# Designing an antibody Fv against a YlxR domain-containing protein

The target was a YlxR domain-containing protein from unclassified Armatimonadota.

Target sequence: MSEPVRRCVVCKTRRPQRELLRLRSHPQGKTLVWGHRGVGRSAYACPETCQAAMMEPARLARALKRPISPDEIPLTI

Starting Fv, with heavy chain (HC) and light chain (LC) each numbered sequentially: VH: QVQLQQPGAELVKPGASVKLSCKASGYTSTSYFMHWVKQRPGHGLEWIGEILMLFGSVNYNEKIQKKATLTADKSSSTAFMQLSSLTSEDSAVYYCAREETYDVMYVWGAGTTVTVSS VL: DILLTQSPAILSVSPGERVSFSCRASQSIDDKLHWYQQRTNGSPRLLIKYATESMSGIPSRFSGSGSGTDFTLSINSVESEDIANYYCQQVKDVPITFGSGTKLEIK

Backbone model:
Amino acid sequence: MSEPVRRCVVCKTRRPQRELLRLRSHPQGKTLVWGHRGVGRSAYACPETCQAAMMEPARLARALKRPISPDEIPLTI
Amino acid sequence: QVQLQQPGAELVKPGASVKLSCKASGYTSTSYFMHWVKQRPGHGLEWIGEILMLFGSVNYNEKIQKKATLTADKSSSTAFMQLSSLTSEDSAVYYCAREETYDVMYVWGAGTTVTVSS
Amino acid sequence: DILLTQSPAILSVSPGERVSFSCRASQSIDDKLHWYQQRTNGSPRLLIKYATESMSGIPSRFSGSGSGTDFTLSINSVESEDIANYYCQQVKDVPITFGSGTKLEIK
């Protein structure tokens, strides 16, 4: 049983995937979906310290290797 | 230790709506999914959907007719599921279950029994 | 959707016997399968995560094996407190799905 190690897009720390938030590019369109299930290029971030900063469009565009418009990013209240 | 509190029972009339609550206590993190699962008598467990408490982002089971709307109040650590246009087929126990950054629903509520009675 | 087929529907055994519960996925789900116990009037209780990893506090008589499409939950010496329904769950993709369950009865 192996668990993938991923790099946080904000602080660059490497952690087991299960310890990180995952935001993935939905395969059927220009939408971003939270969660560990499903396929697609993904951005990972530490849940507590890095979650807000990962939402920056330029940061997501680098991680997802495509342009990201603010409209794709899940809104928070 | 995280605990999930759900009301025990709801009696509703056909055609009405009901809003079920699931309150998390123990930890204050909001970077987790809350899942909702339906269990009818004589039927197994059916995943309704999930909501990321931090952002209110939802994923629904797209293979069933949408009856549910998931919302969250992260300040009170409470997830909500509204069921609309109720019929007798909606009579079931509805569980909430907490997933943090893992794909594991470790903590489950006791369930709310919804009875739709004509 | 990933279909999980559990067999048999009912297991009826004597105390102390070894039992095995089968769960088959319609496509490979790697190790993304969990096992639950649900006693009468109870909530699902997570026993095994990721096919083989026992949860803290679960009796050692429970074990899980398999990967890909074929998965097994085993109880090496059944006790009367094990009377319950047992469900498998896949978390590889949405929608998350559960097997139909296997009921364990003690003779």
């Amino acid at each position: 049983m192996s668990e993938p190690v991923r790099r946080c897009v904000v602080c660059k720390t490497r952690r087991p995937q299960r310890e990180l938030l995952r935001l993935r590019s939905h395969p059927q369109g220009k939408t971003l979906v939270w969660g560990h299930r499903g396929v697609g290029r993904s951005a990972y971030a530490c849940p507590e310290t890095c979650q807000a900063a990962m939402m920056e469009p330029a940061r997501l565009a680098r991680a997802l290797k495509r342009p990201i418009s603010p409209d794709e990013i899940p809104l928070t209240i | 230790q995280v605990q999930l509190q759900q009301p025990g029972a709801e009696l509703v009339k056909p055609g009405a709506s009901v809003k079920l609550s699931c309150k998390a206590s123990g930890y204050t993190s909001t970077s987790y999914f809350m899942h909702w699962v339906k269990q009818r008598p004589g039927h197994g467990l059916e995943w309704i959907g999930e909501i990321l408490m931090l952002f209110g982002s939802v994923n629904y089971n797209e293979k069933i007719q949408k009856k549910a709307t998931l919302t969250a109040d992260k300040s009170s650590s409470t997830a909500f599921m509204q069921l609309s246009s109720l019929t007798s087929e909606d009579s079931a126990v509805y569980y909430c279950a907490r997933e943090e950054t893992y794909d594991v629903m470790y903590v489950w509520g006791a369930g709310t029994t919804v009875t739709v009675s004509s | 959707d990933i279909l999980l087929t559990q067999s048999p529907a009912i297991l009826s055994v004597s105390p102390g016997e070894r039992v095995s519960f089968s769960c088959r996925a319609s496509q490979s789900i790697d190790d993304k399968l969990h096992w639950y116990q649900q006693r009468t009037n109870g909530s699902p209780r997570l026993l095994i995560k990721y096919a083989t990893e026992s949860m803290s506090g679960i009796p050692s008589r429970f074990s899980g094996s398999g990967s890909g499409t074929d998965f097994t939950l085993s109880i090496n010496s059944v006790e009367s407190e094990d009377i319950a329904n047992y469900y498998c769950q896949q978390v590889k993709d949405v929608p998350i799905t559960f097997g139909s369950g296997t009921k364990l009865e003690i003779k």

All structures and effects on binding came from computational predictions, not from measurements.

## The heavy chain around target Trp34 and Arg37

The first candidate combined HC S31D with HC L52F, and its predicted affinity was lower than the starting design's. HC Ser31 had rested against target Pro47, and HC Leu52 against target Trp34. Afterwards, the complex could not be modelled reliably. Either the added charge or the added bulk may have fitted poorly.

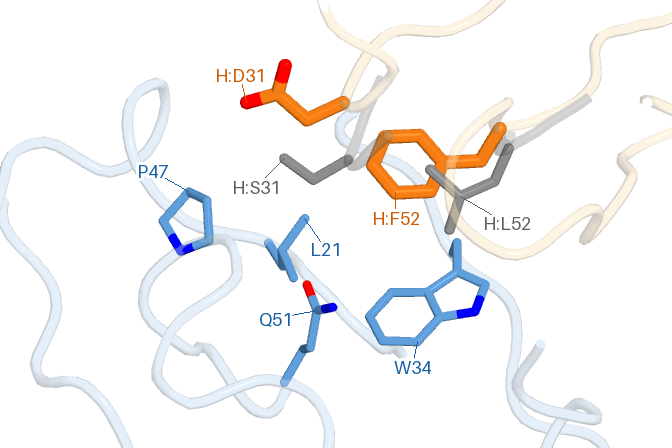
HC S31D and L52F, with old side chains in gray, new ones in orange, and target Leu21, Trp34, Pro47 and Gln51 in blue. Throughout, dashed lines are the polar contacts of just the one model drawn; the text goes by what most predictions agree on, which may be fewer bonds.

HC F33W was predicted to be harmful. The phenylalanine had lain against target Trp34 and Gly35, whereas the tryptophan version found no convincing pose. Since both residues are aromatic, the larger ring system was a plausible cause.

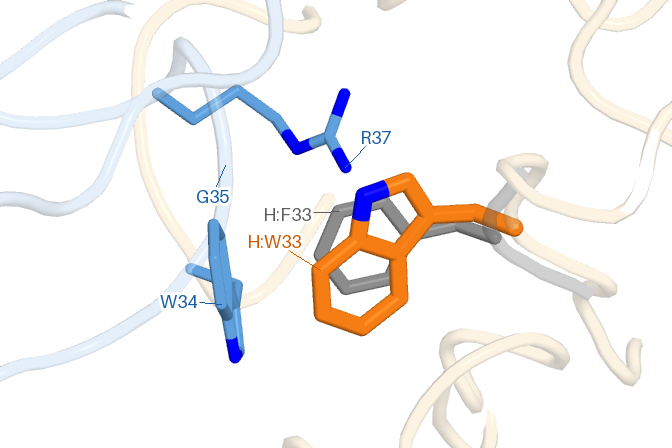
HC F33W beside target Trp34, Gly35 and Arg37.

With HC E50R and HC N59Y together, predicted affinity decreased. HC Glu50 had formed a salt bridge with target Arg37, while HC Asn59 only grazed target Val33 and Trp34. No dependable pose emerged. Setting arginine against arginine probably caused repulsion, although the tyrosine could also have contributed.

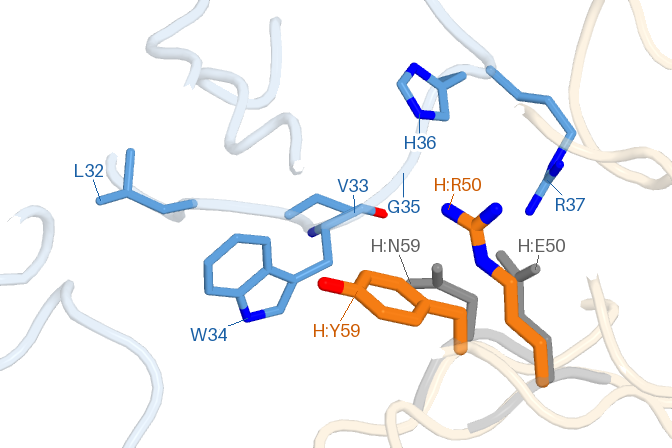
HC E50R and N59Y, overlaid on the earlier pose, along the target stretch from Leu32 to Arg37.

## The light chain near target Arg18

LC Y50W made predicted affinity much higher, and this candidate became the running best. The tyrosine, in CDR-L2, had made no consistent contact, but the tryptophan packed against target Arg18. A broad indole ring suits arginine's flat, charged group, which may explain the gain.

Contacts also changed farther away. HC Ser31 gained a hydrogen bond to the backbone of target Glu48, and HC Tyr102 reached target Glu19 and Leu20, while HC Glu99 lost its salt bridge with target Arg37.

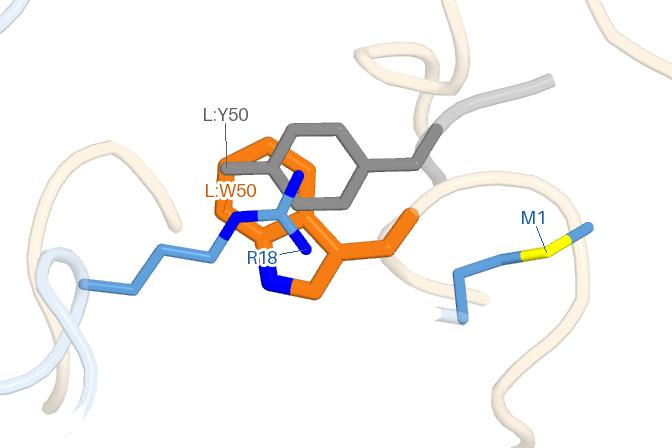
LC Y50W with target Met1 and Arg18.

## CDR-H1 and CDR-H2

Pairing HC S31P with HC L54E was expected to hurt badly. HC Ser31 had touched target Pro47 and hydrogen-bonded to target Glu48 and Gln51. HC Leu54 had leaned on that same glutamine and shared a backbone hydrogen bond with target Ile77. The candidate could not be placed with confidence. Proline removed a hydroxyl and glutamate put a charge at a packing site, so either might have been responsible.

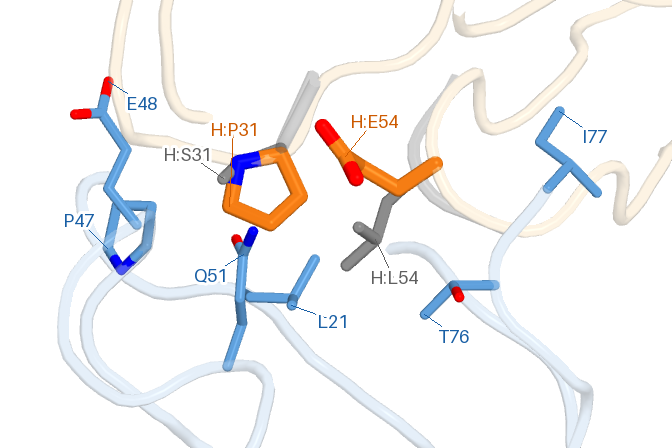
HC S31P and L54E, overlaid on the earlier pose, near target Pro47, Glu48, Gln51 and Ile77.

With HC S57A, predicted affinity increased, and the substitution joined LC Y50W in the running best. The serine had only brushed target Trp34 and Pro74, while the alanine settled against Trp34. A small nonpolar group apparently suited that ring better than a hydroxyl did.

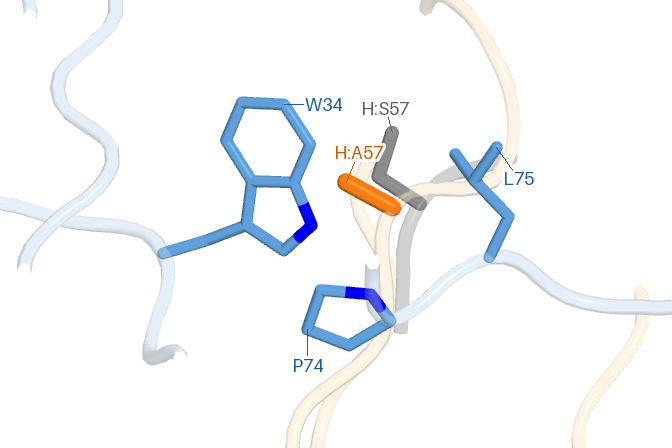
HC S57A near target Trp34, Pro74 and Leu75, with the old binder superimposed on the new pose.

## CDR-L3 and the heavy-chain loops

LC K92Q left predicted affinity essentially unchanged, and the running best stayed as it was. Both lysine and glutamine hydrogen-bonded through their backbone to that of target Gly38, so the side chain probably mattered little.

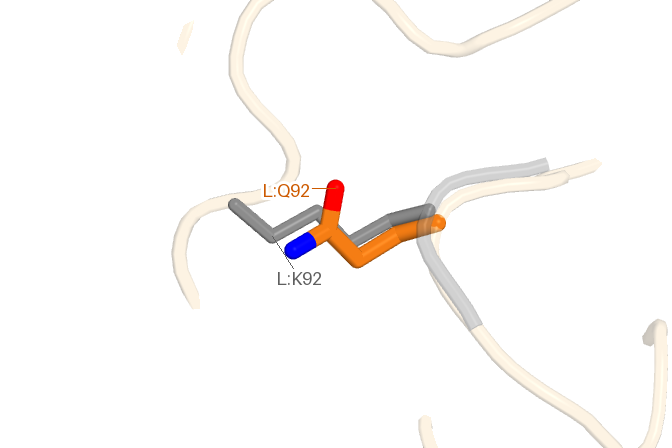
LC K92Q, with no target residue near enough to be shown.

When LC K92Q was combined with HC S31T, predicted affinity was higher, and both substitutions were carried forward. The backbone bond to target Gly38 persisted, while LC Ile96 lost contact with target Arg37. Because the glutamine alone had been neutral, the threonine seemed to supply the benefit, by itself or in combination. Yet HC Ser31 had no stable target contact by this stage, and neither did its replacement, so the contacts did not explain the gain.

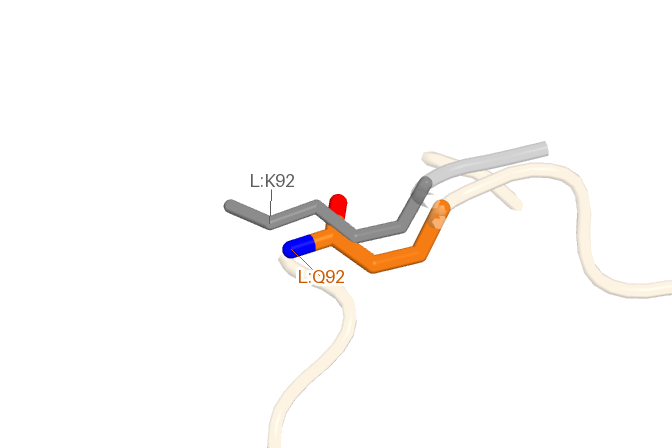
LC K92Q in the paired candidate, with no target residue within drawing range.

HC N59W with LC D93K was predicted to be very harmful. In the running best, HC Asn59 lay against target Trp34 and hydrogen-bonded to its backbone, and LC Asp93 formed a salt bridge with target Arg24. The substitutions left no trustworthy pose. Crowding by the tryptophan and repulsion from the lysine were both reasonable suspects.

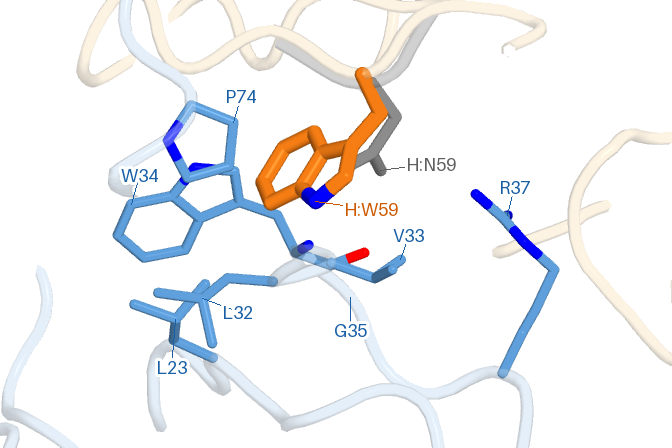
HC N59W, overlaid on the earlier pose, near target Val33, Trp34, Gly35 and Pro74.

With HC L54F and HC F55G, predicted affinity decreased sharply. HC Phe55 had nestled among target Leu21, Trp34, Gln51, Met55 and Leu75, whereas glycine offered only a backbone hydrogen bond to Gln51. At HC position 54, contact moved from target Pro47 to Glu48. The pose shifted, breaking backbone bonds from HC Gly56 and Val58 to target Thr76 and Pro74. Emptying a largely hydrophobic patch was a likely cause, though neither substitution was tested alone.

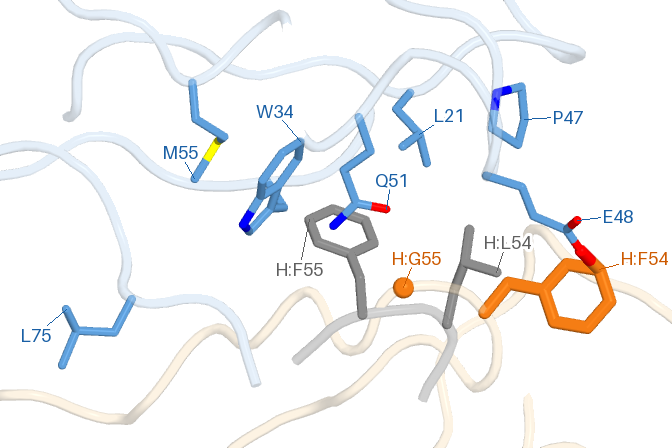
HC L54F and F55G among target Leu21, Trp34, Pro47, Glu48, Gln51, Met55 and Leu75.

On its own, LC D93L gave a far lower predicted affinity. The salt bridge with target Arg24 disappeared, and the leucine merely skimmed target Arg37. As the binder moved, HC Phe55 lost contact with target Leu21 and Gln51, and new heavy-chain contacts elsewhere evidently did not compensate. Together with the earlier lysine candidate, this suggested that the position needed its negative charge.

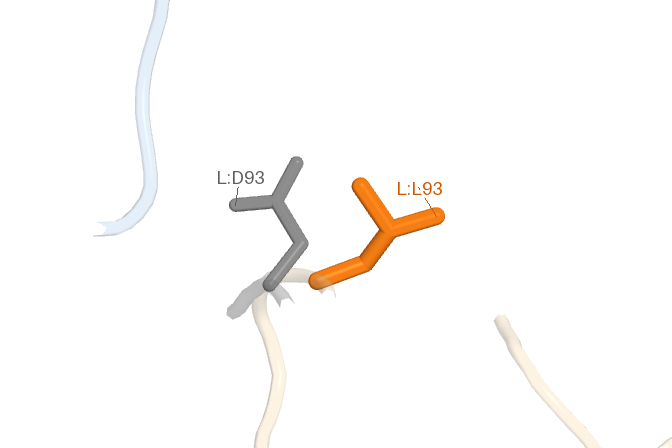
LC D93L, with the old binder superimposed on the new pose and no target residue close enough to appear.

## CDR-H3 and CDR-H2

HC D103K was expected to hurt severely. The aspartate, in CDR-H3, had both packed against target Arg37 and formed a salt bridge with it. With lysine there, no reliable complex was found. This isolated charge reversal most likely turned attraction into repulsion.

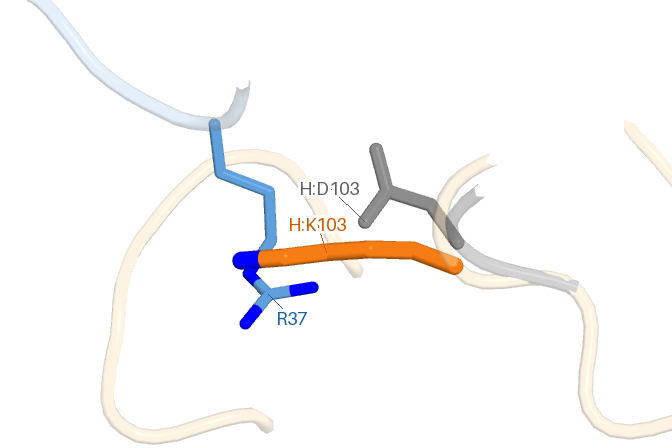
HC D103K, overlaid on the earlier pose, beside target Arg37.

The candidate carrying HC A57L and HC D103T had a much lower predicted affinity. Threonine still touched target Arg37, but a hydrogen bond replaced the salt bridge. Leucine kept alanine's contact with target Trp34 and also reached target Leu21. Meanwhile the pose changed, and HC Phe55 left target Trp34 and Gln51 for Pro47 and Glu48. The larger leucine may have displaced that ring, or the lost charge may have loosened the fit.

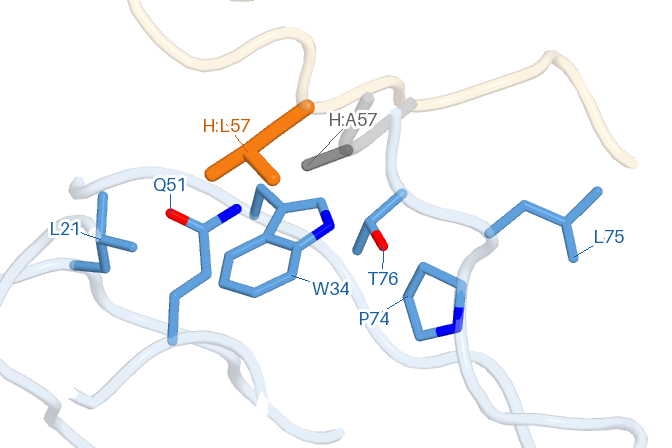
HC A57L near target Leu21, Trp34, Gln51 and Leu75.

Together, HC L54F and HC N59S were predicted to be strongly harmful. HC Leu54 had rested on target Pro47, and HC Asn59 had held target Trp34 through packing and a hydrogen bond. The new pose was too uncertain to interpret. Phenylalanine may have been too bulky, or serine too short, but their effects could not be separated.

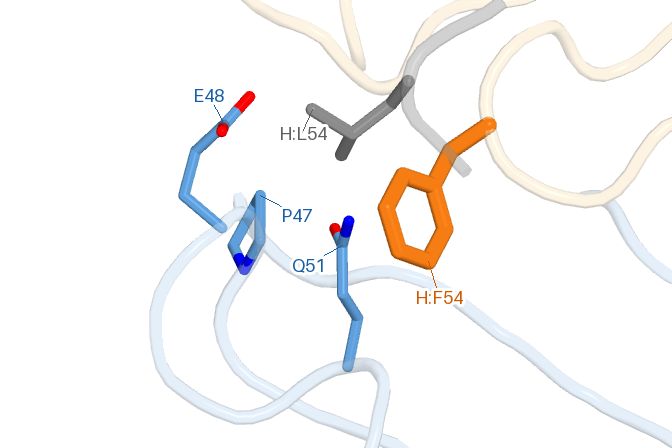
HC L54F beside target Pro47, Glu48 and Gln51.

With HC L54R, predicted affinity decreased steeply. The arginine traded leucine's contact with target Pro47 for a salt bridge with target Glu48. Next door, however, HC Phe55 left target Trp34, Met55 and Leu75 for Pro47 and Glu48. The new charge pair was apparently worth less than the hydrophobic packing that was lost.

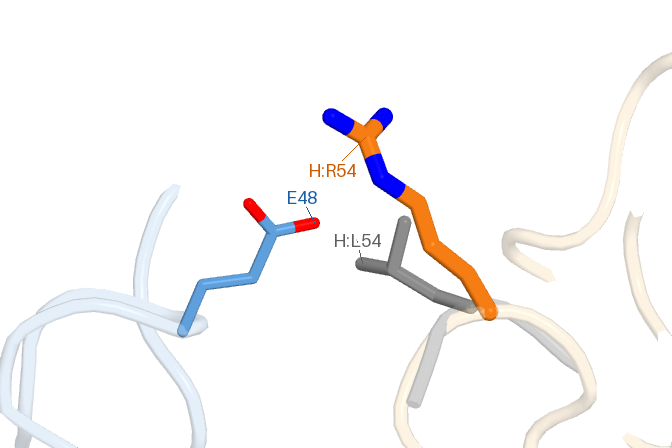
HC L54R and target Glu48, with the old binder superimposed on the new pose.

Combining HC G56Q with HC Y102E left predicted affinity far lower than that of the running best. HC Gly56 had shared a backbone hydrogen bond with target Thr76. HC Tyr102 had lain against target Arg18 and His36 and hydrogen-bonded to the arginine's backbone. The new candidate settled into no credible pose. Glutamine may have strained a loop shape that glycine adopts easily, or glutamate, despite a charge suited to arginine, may have been a poor replacement for the aromatic ring.

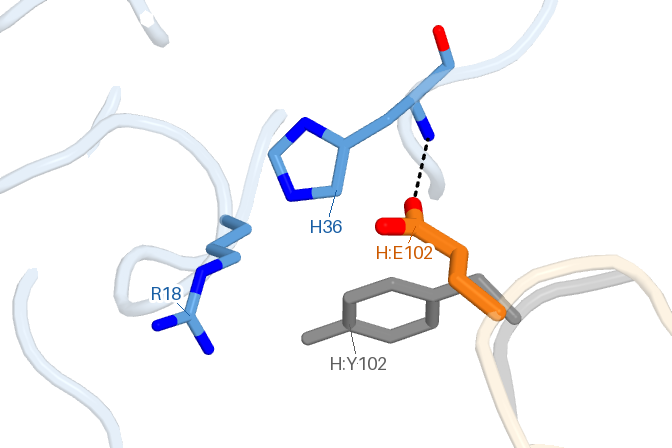
HC Y102E beside target Arg18 and His36.

## The whole interface

The best design overall was the candidate carrying HC S31T, HC S57A, LC Y50W and LC K92Q. Its predicted affinity was far higher than the starting design's, and its interface was modelled with confidence.

Final sequence: VH: QVQLQQPGAELVKPGASVKLSCKASGYTSTTYFMHWVKQRPGHGLEWIGEILMLFGAVNYNEKIQKKATLTADKSSSTAFMQLSSLTSEDSAVYYCAREETYDVMYVWGAGTTVTVSS VL: DILLTQSPAILSVSPGERVSFSCRASQSIDDKLHWYQQRTNGSPRLLIKWATESMSGIPSRFSGSGSGTDFTLSINSVESEDIANYYCQQVQDVPITFGSGTKLEIK

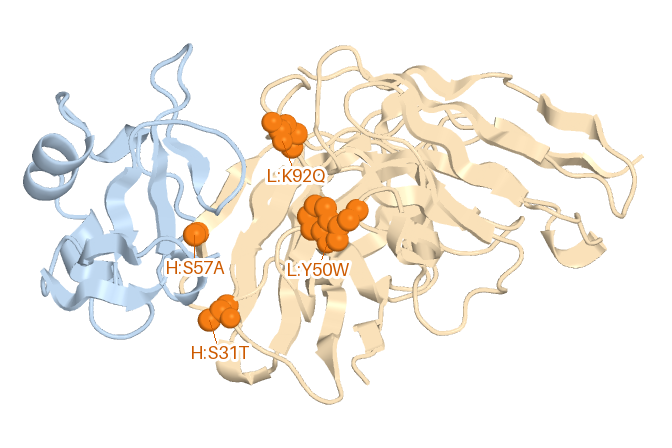
The whole final complex, with the target in pale blue, the binder in pale orange and the side chains that differ from the start as orange spheres.

So what did this target want from a binder? The predictions favored acidic side chains opposite its arginines: HC Glu50, Glu99 and Asp103 at target Arg37, and LC Asp93 at target Arg24. Near target Arg18 they favored aromatic rings, namely HC Tyr102 and LC Trp50. That tryptophan brought the largest predicted gain, although its contact was no longer evident in the final model.

They also favored a closely fitted, largely nonpolar surface around target Trp34. HC Phe33 and Phe55 supplied rings, HC Ala57 a small methyl group, and HC Leu54 an aliphatic contact with target Pro47. HC Asn59 added a hydrogen bond, while HC Gly56, HC Val58 and LC Gln92 paired backbone to backbone with the target. Threonine was preferred at HC position 31, for no visible reason.

The clearest things to avoid, each predicted to be harmful on its own, were lysine in place of HC Asp103, leucine in place of LC Asp93, a larger ring at HC position 33 and arginine at HC position 54. More broadly, the predictions favored keeping the acidic pairings intact and HC Phe55 seated in its hydrophobic patch over gaining new contacts at their expense.